How can a small protein cover exposed aromatic rings while also satisfying the polar and charged groups around them? That is the problem posed by this site on the DnaA N-terminal domain-containing protein of Calidifontibacillus erzurumensis. All structures and binding outcomes described here come from computation, not measurement.

Target sequence: MEKTNAKKAGTCVLYSIQKGAIDSKELQQLWTKVQNHLENQLSKQSYETWVKPTELLEINHFKRETIIAVPNEFAQDWLQSRYTKIFKEALYNVTNCCFRVIFVERKEAES

Starting minibinder, 84 residues: SNNLSEAEKSAIWQILIQEAQGIYKALKAIRRSGDTSPAARRRIKALKRDAKIVRKALHKLAKIKDSEQIAIFAQNFMDVVRQQ

Here is the predicted structure of the unmutated complex.
């Protein structure tokens, strides 16, 4: 049975209670809301280059951290330098919680 | 860095040009307005910090693309920013 009681408004506690039960659909739904918020604030090209390729890998209420996958090292450096604040503000807008944002490069395994 | 596609490099190049042009236009607008208020001075300082970030990204892209064109653009951009 999929979890139906994730609540949007006003309590970081909901994510803490559901830490071990948050499924990929709920992470994806949360991230879509964050991305939509950012899309409204950025040019189309900036959104498509820096935000659209991102994926929320983990949200940790206890540490107040989000881990965000990015497509390459250049994007990792750029987002850390220029987009940390706007991502934190978007997360606050959606979750009502202040999170640190950690950008990690999505790497493919080499044979 | 070494895993950027040609399409990614091109999109990043265009974005960095637009970012640099936006910073220059914003600095020029404040200069033309004659606004010397504390808020304007804080805005100028923030724009110059943003310019340094964009310059670093341009130099990184210039090395990835092995491109003198991008390196020259970055140098010219910072020269113009320092004049503001």
């Amino acid at each position: 049975m999929e979890k139906t009681n994730a609540k949007k408004a006003g309590t970081c506690v909901l994510y803490s209670i559901q830490k071990g039960a948050i499924d990929s659909k709920e992470l994806q739904q949360l991230w879509t809301k964050v991305q939509n918020h950012l899309e409204n604030q950025l040019s189309k090209q900036s959104y498509e280059t820096w935000v659209k390729p991102t994926e929320l890998l983990e949200i940790n209420h206890f540490k107040r951290e989000t881990i965000i996958a990015v497509p390459n090292e250049f994007a990792q450096d750029w987002l850390q330098s220029r987009y940390t604040k706007i991502f934190k503000e978007a997360l606050y807008n959606v979750t009502n919680c202040c999170f640190r944002v950690i950008f990690v490069e999505r790497k493919e395994a080499e044979s | 860095s070494n895993n950027l596609s040609e399409a990614e490099k091109s999109a990043i190049w265009q974005i960095l040009i637009q970012e640099a042009q936006g910073i220059y236009k914003a600095l020029k607008a404040i200069r033309r307005s004659g606004d010397t208020s504390p808020a304007a001075r804080r805005r100028i300082k923030a724009l110059k910090r943003d310019a340094k970030i964009v310059r670093k990204a341009l130099h990184k892209l210039a090395k990835i693309k092995d491109s003198e064109q991008i390196a020259i653009f970055a140098q010219n951009f910072m020269d113009v920013v320092r004049q503001q």

At the start, binder helices 1 and 2 lie across the target's Trp50, Phe74 and Trp78, with salt bridges to its Asp77 and Arg82. Each round mutates the baseline, meaning the best design so far, and is judged against it. Mutations carry forward only when they improve on it.

## Round 1: Position 54

What does Val54Trp do in helix 2? It is predicted to be damaging. Valine rests against target Trp78, whereas the tryptophan variant cannot be placed on the target with confidence. The large indole ring probably needs more room than this spot offers.

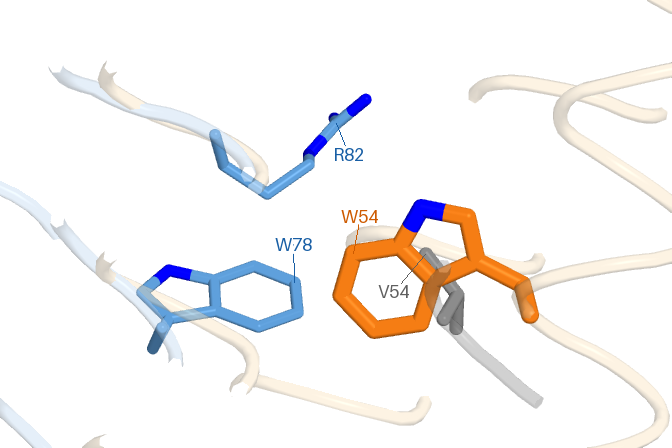
Val54Trp laid onto the earlier pose near target Trp78 and Arg82, with the old side chain gray, the new one orange and target residues blue. The close-ups each come from a single predicted structure, whose polar contacts are dashed; the discussion ignores those that don't recur across predictions.

## Round 2: Positions 5, 14 and 18

How does Ser5Thr + Gln14Pro + Gln18Glu fare? It outperforms the baseline in silico, and all three mutations carry forward. Loop position 5 has no lasting contact in either form, and position 14 in helix 1 only grazes target Gln45 before and after. Position 18 gives up its hydrogen bond to that glutamine, while the backbone of binder Ala11 gains one. Proline may adjust the local helix shape, but the contacts neither explain the gain clearly nor single out a mutation.

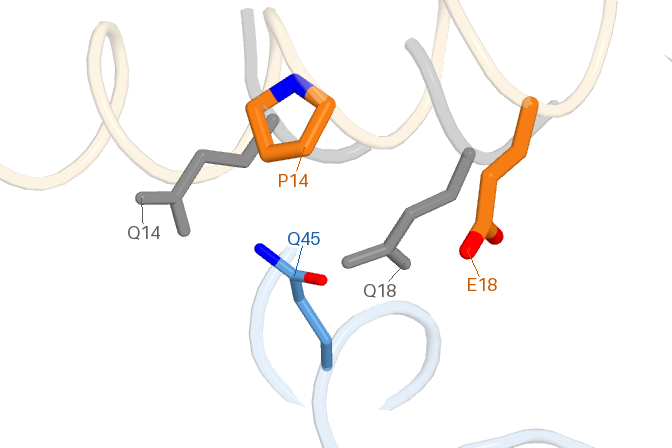
Gln14Pro and Gln18Glu beside target Gln45.

## Round 3: Positions 4, 53 and 61

What follows from the nonpolar exchanges Leu4Ile + Ile53Ala + Leu61Phe? The result is a large predicted loss. In the baseline, loop residue Leu4 touches target Asn72 and Phe74; in helix 2, Ile53 meets target Ser81 and Arg82, and Leu61 meets target Phe74. The variant has no reliable binding arrangement. Shape seems to matter as well as hydrophobicity, though the three effects cannot be separated.

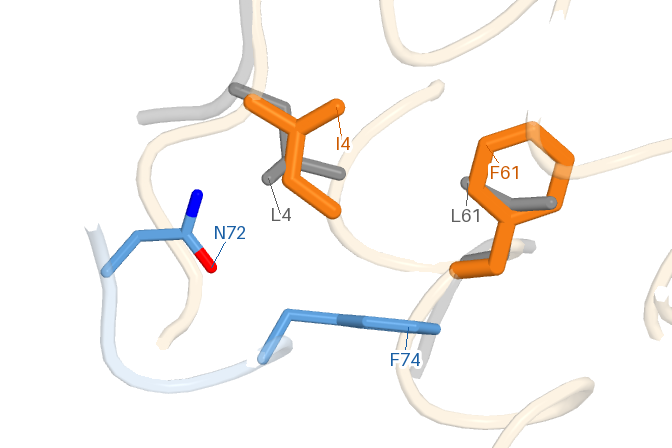
Leu4Ile and Leu61Phe laid onto the earlier pose, with target Asn72 and Phe74.

## Round 4: Position 50

How does helix 2 respond to Asp50Pro? The modelled interaction gets weaker. Binder Asp50 lies against target Arg82 and forms a salt bridge with it, but with proline the binder's placement becomes uncertain. Proline removes both the negative charge and a backbone hydrogen-bond donor, and either could contribute.

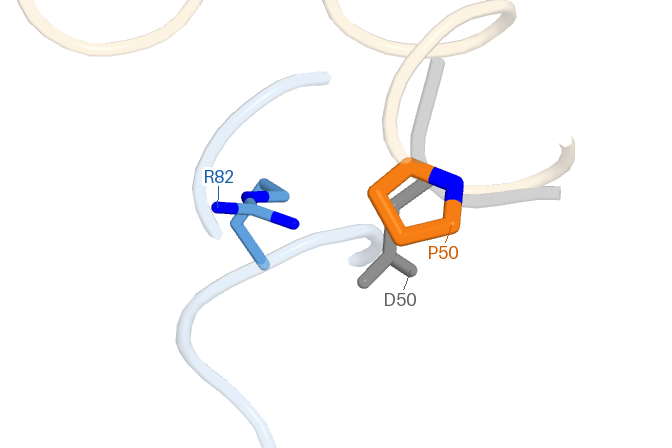
Asp50Pro next to target Arg82.

## Round 5: Position 15

What happens when Ile15Ala shortens a side chain in helix 1? It brings a large predicted gain and joins the baseline. Alanine still touches target Gln45, Thr49 and Trp50, as isoleucine does. The new contacts appear nearby: binder Leu16 reaches target Phe74, and binder Glu18 hydrogen-bonds to target Ser43 and Ser46. A small, helix-friendly residue plausibly lets the helix settle closer, so that its neighbours can engage.

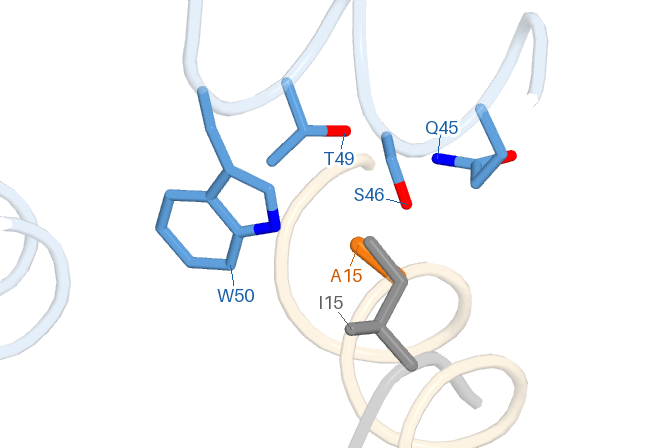
Ile15Ala among target Gln45, Ser46, Thr49 and Trp50.

## Round 6: Positions 18, 19 and 57

Where does Glu18Tyr + Glu19Val + Ala57Met lead? The variant underperforms badly in silico. Beforehand, Glu18 hydrogen-bonds to target Ser43 and Ser46, while Glu19 forms a salt bridge with target Arg82 and a hydrogen bond with target Tyr83. Both Glu19 and Ala57, from separate helices, lean on target Trp78. Afterwards the binder sits differently, and none of the new residues holds a contact. Lost carboxylates and crowding at position 57 are both possible causes.

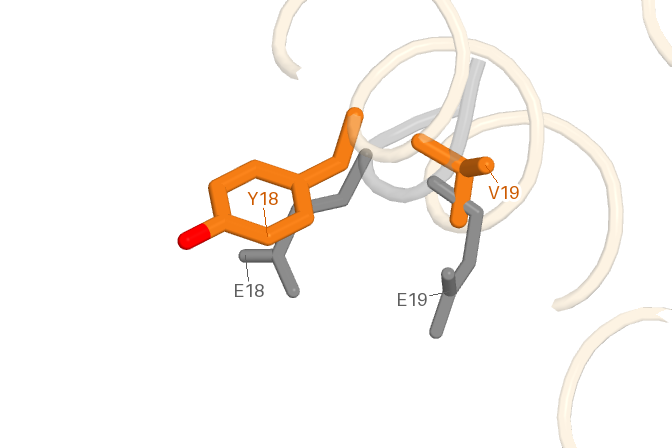
Glu19Val and Glu18Tyr, with the old binder laid onto the new pose and no target residue close enough to draw.

## Round 7: Position 45

Does Lys45Arg in binder helix 2 make a difference? It is predicted to be tolerated, with essentially no change, and the baseline keeps lysine. Neither side chain steadily engages the target, so trading one positive group for another probably leaves the interface undisturbed.

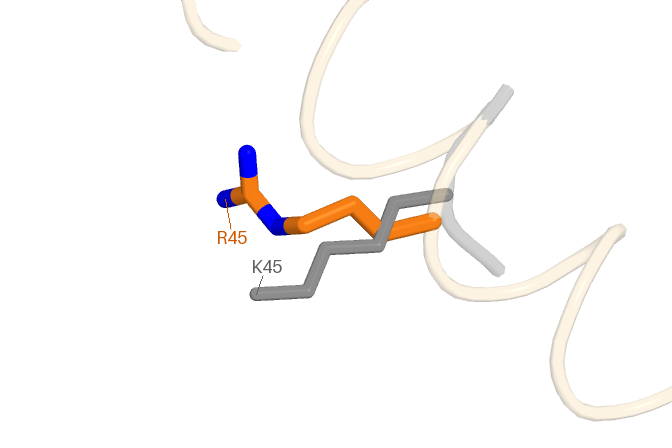
Binder Lys45Arg, with no target residue near enough to show.

## Round 8: Position 61

What is the effect of Leu61Lys in helix 2? The modelled interaction gets much weaker. Leucine covers target Phe74, and the lysine variant finds no dependable fit. Burying a charge against this ring likely costs too much lost hydration. Because the mutation comes alone, it shows that position 61 itself matters to the prediction.

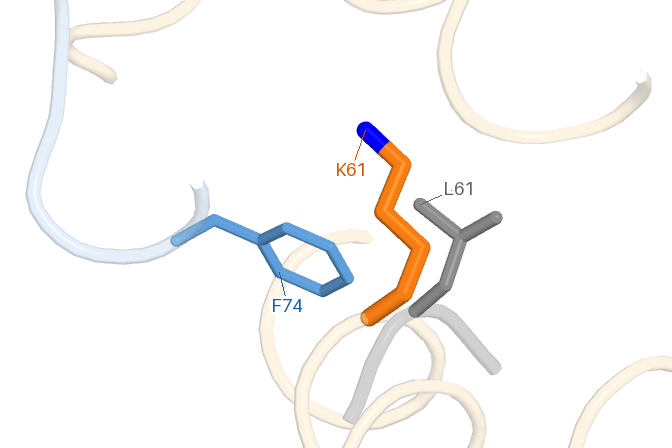
Leu61Lys beside target Phe74.

## Round 9: Position 50

What comes of lengthening an acid with Asp50Glu? The prediction is about level, so aspartate stays. Either residue rests on target Arg82 and forms the salt bridge. Both partners can presumably flex enough to absorb the extra methylene group.

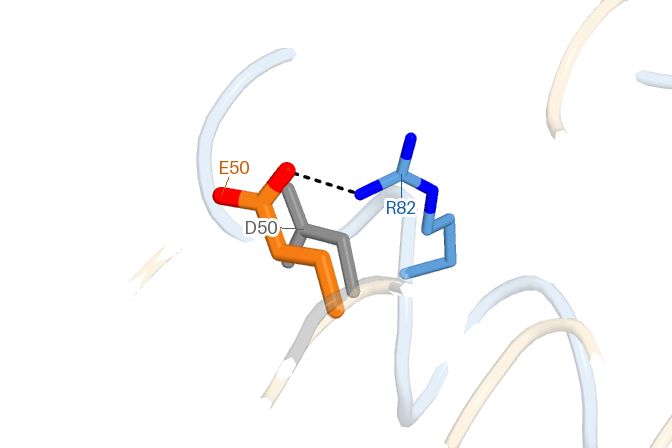
Asp50Glu with target Arg82.

## Round 10: Positions 8, 18 and 61

How does Glu8Gln + Glu18Asn + Leu61Val compare? It is predicted to be severely damaging. In the baseline, Glu8 in helix 1 hydrogen-bonds to target Asn72, Glu18 bonds to target Ser43 and Ser46, and Leu61 contacts target Phe74. No trustworthy complex emerges for the variant. These mutations look conservative, but together they remove two charges and shorten two side chains, and any of those changes could be responsible.

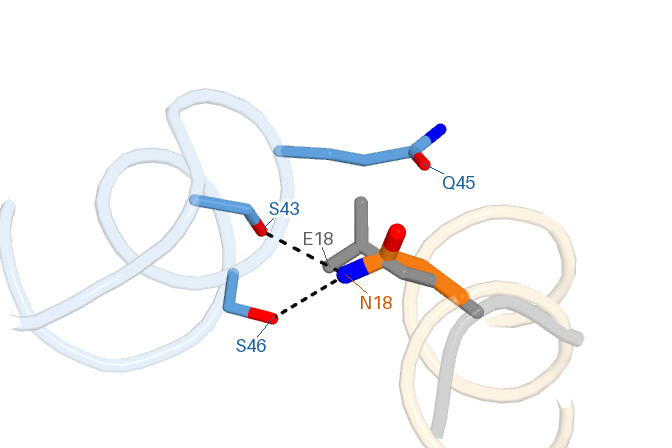
Glu18Asn near target Ser43, Gln45 and Ser46.

## Round 11: Position 54

What does Val54Leu change? It gives neither a predicted gain nor a loss, and valine remains. Leucine keeps the contact with target Trp78, although binder Ala15 loses touch with target Gln45. Taken with round 1, this suggests room for a somewhat larger aliphatic group but not for tryptophan.

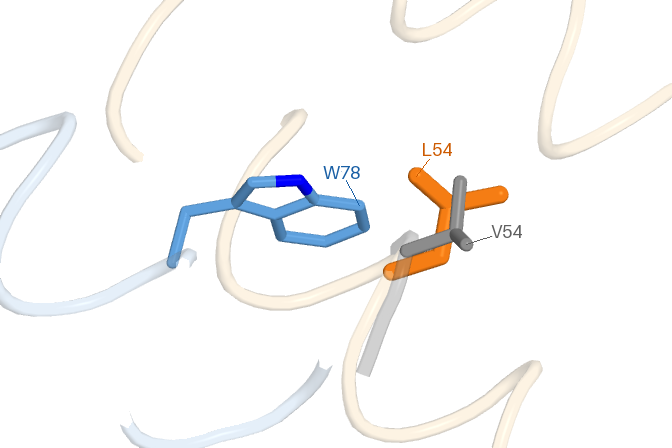
Val54Leu against target Trp78.

## Round 12: Position 11

How does helix 1 take Ala11Asn? The variant roughly matches the baseline in silico and is not adopted. The backbone hydrogen bond to target Gln45 persists and another forms to target Thr49, while binder Ala15 slips away from target Gln45. An added hydrogen bond need not help, perhaps because it only replaces one made with water.

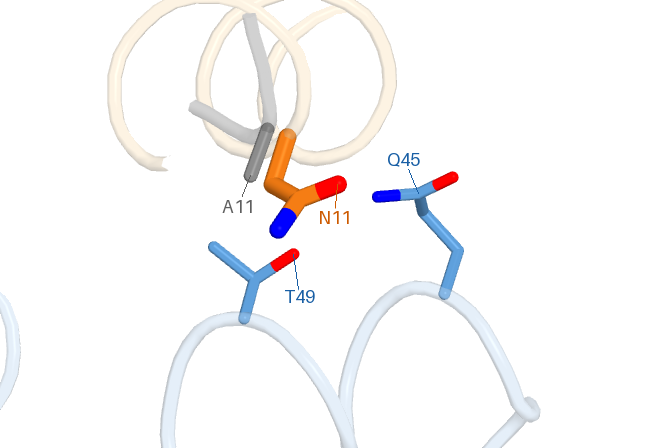
Ala11Asn alongside target Gln45 and Thr49.

## Round 13: Positions 8, 11 and 16

What does Glu8Phe + Ala11Glu + Leu16Met do along helix 1? It produces a large predicted loss. Phe8 lies against target Asn72 and Phe74 but lacks the glutamate's hydrogen bond to that asparagine. The backbone bond from position 11 moves from target Gln45 to target Thr49, and binder Pro14 loses contact with that glutamine. Met16 keeps the leucine's contacts with target Phe74 and Trp78 and adds target Trp50. The wider aromatic coverage may be outweighed by disturbed polar bonds, but the contacts do not settle the cause.

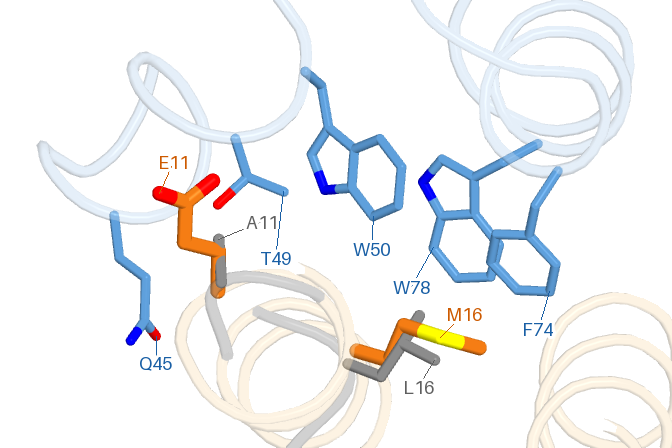
Leu16Met and Ala11Glu with target Gln45, Thr49, Trp50, Phe74 and Trp78.

## Round 14: Position 53

What if Ile53Glu adds an acid to helix 2? The variant underperforms in silico. Isoleucine spans target Trp78 and Arg82, whereas glutamate touches only the arginine and forms no salt bridge with it. The binder apparently gives up nonpolar contact without getting a charge pair in return.

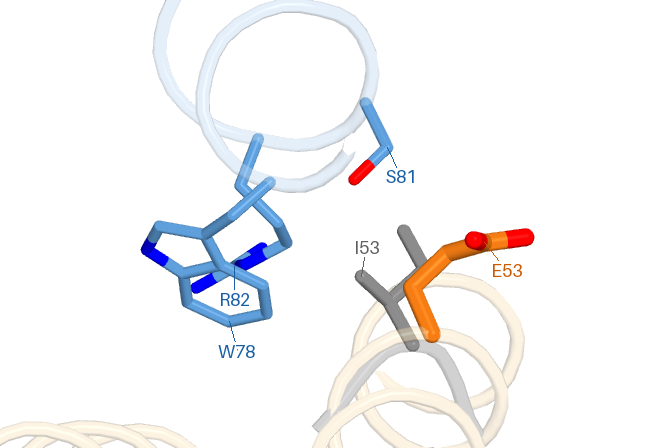
Ile53Glu near target Trp78, Ser81 and Arg82.

## Round 15: Position 12

How does Ile12Tyr play out in helix 1? It is predicted to be advantageous and enters the baseline. Tyrosine retains the isoleucine's contacts with target Trp50 and Phe74, extends to target Thr49 and hydrogen-bonds to target Asn72. Elsewhere, the backbone bond to target Gln45 passes from binder Ala11 to Pro14, replacing the proline's packing there, and binder Leu4 leaves target Phe74. Tyrosine likely suits this boundary because it offers a ring to the aromatic patch and a hydroxyl to the polar rim.

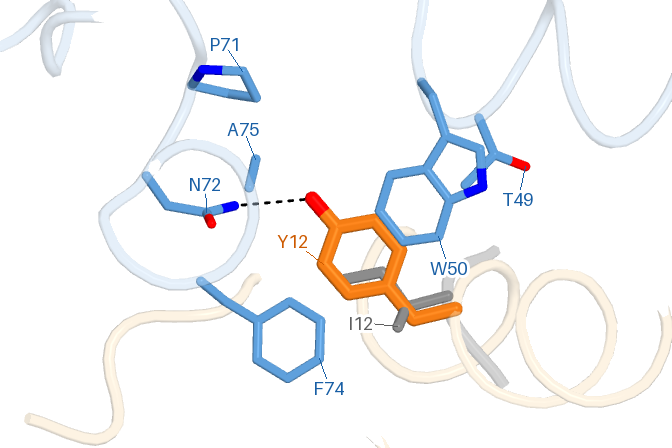
Ile12Tyr among target Thr49, Trp50, Pro71, Asn72, Phe74 and Ala75.

## Round 16: Position 53

Does moving a branch point with Ile53Leu matter? The modelled interaction stays about as strong, and isoleucine is retained. Leucine still meets target Ser81 and Arg82 but no longer reaches target Trp78. Glutamate loses that same contact in round 14, so its penalty may owe more to its charge than to the missing contact.

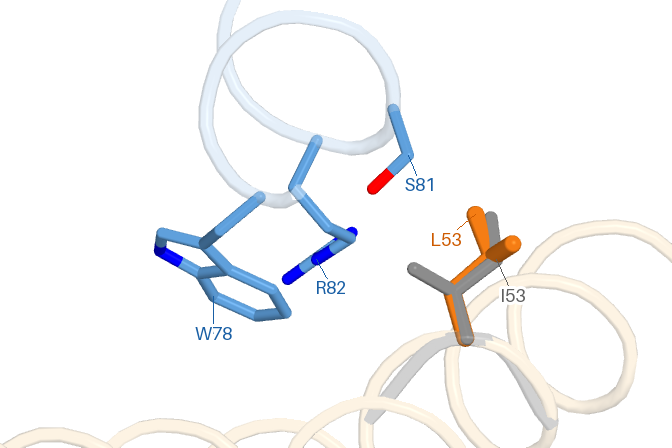
Ile53Leu beside target Trp78, Ser81 and Arg82.

## Round 17: Positions 4, 12 and 50

What results from Leu4Tyr + Tyr12Gln + Asp50Ser? The combination is predicted to be highly damaging. The binder takes up another orientation, with loop position 4 moving from target Asn72 to target Tyr83. Gln12 keeps none of the tyrosine's contacts, and Ser50 no longer engages target Arg82. Removing a likely anchor from each helix could explain the shift, though no mutation is isolated here.

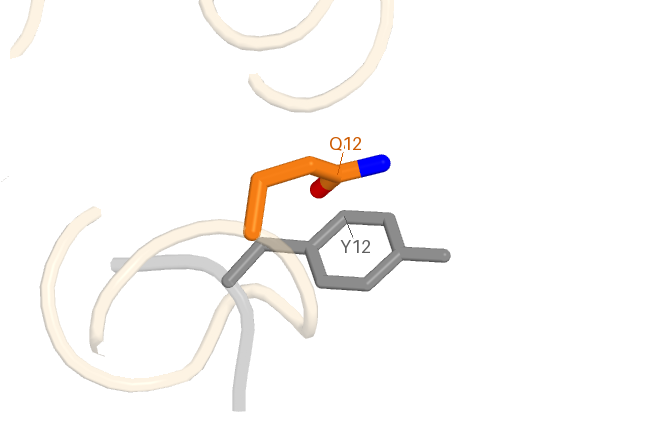
Tyr12Gln, with the old binder laid onto the new pose and no target residue within drawing range.

## What this target wants

The best design is the baseline set in round 15, which far outperforms the start in silico. It carries Ser5Thr + Ile12Tyr + Gln14Pro + Ile15Ala + Gln18Glu.

Final sequence: SNNLTEAEKSAYWPALIEEAQGIYKALKAIRRSGDTSPAARRRIKALKRDAKIVRKALHKLAKIKDSEQIAIFAQNFMDVVRQQ

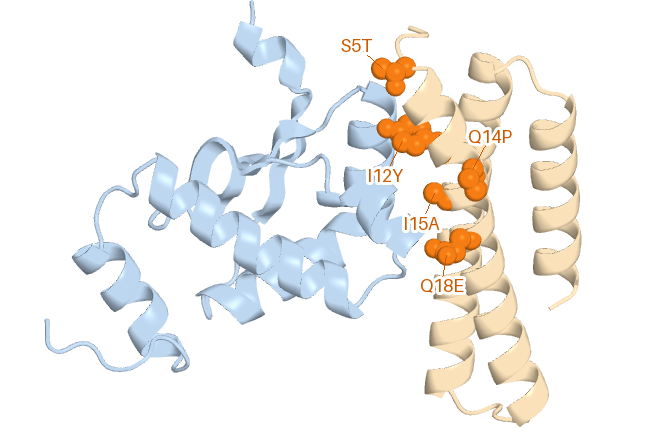
The whole final complex, with the target pale blue, the binder pale orange and side chains that differ from the start as orange spheres.

The predictions favor a closely fitted nonpolar face over target Trp50, Phe74 and Trp78. On binder helix 1, the clearest preferences are a small alanine at 15 and a tyrosine at 12, with Leu16 lying across the aromatic patch. On helix 2, Leu61 and Ile64 cover target Phe74, while Ile53, Val54 and Ala57 cover target Trp78. Leucine is tolerated at 53 or 54.

Around that core, the favored design matches the polar rim. Binder Glu19 and Asp50 pair with target Arg82, and glutamate serves about equally at 50. Binder Lys60 pairs with target Asp77, Glu8 hydrogen-bonds to target Asn72, and Glu18 bonds to target Ser43, Gln45 and Ser46.

The predictions argue against lysine at binder position 61, glutamate at 53, tryptophan at 54 and proline at 50. Replacing the acids at 8, 18 and 19 also looks risky, although that evidence comes only from combined mutations.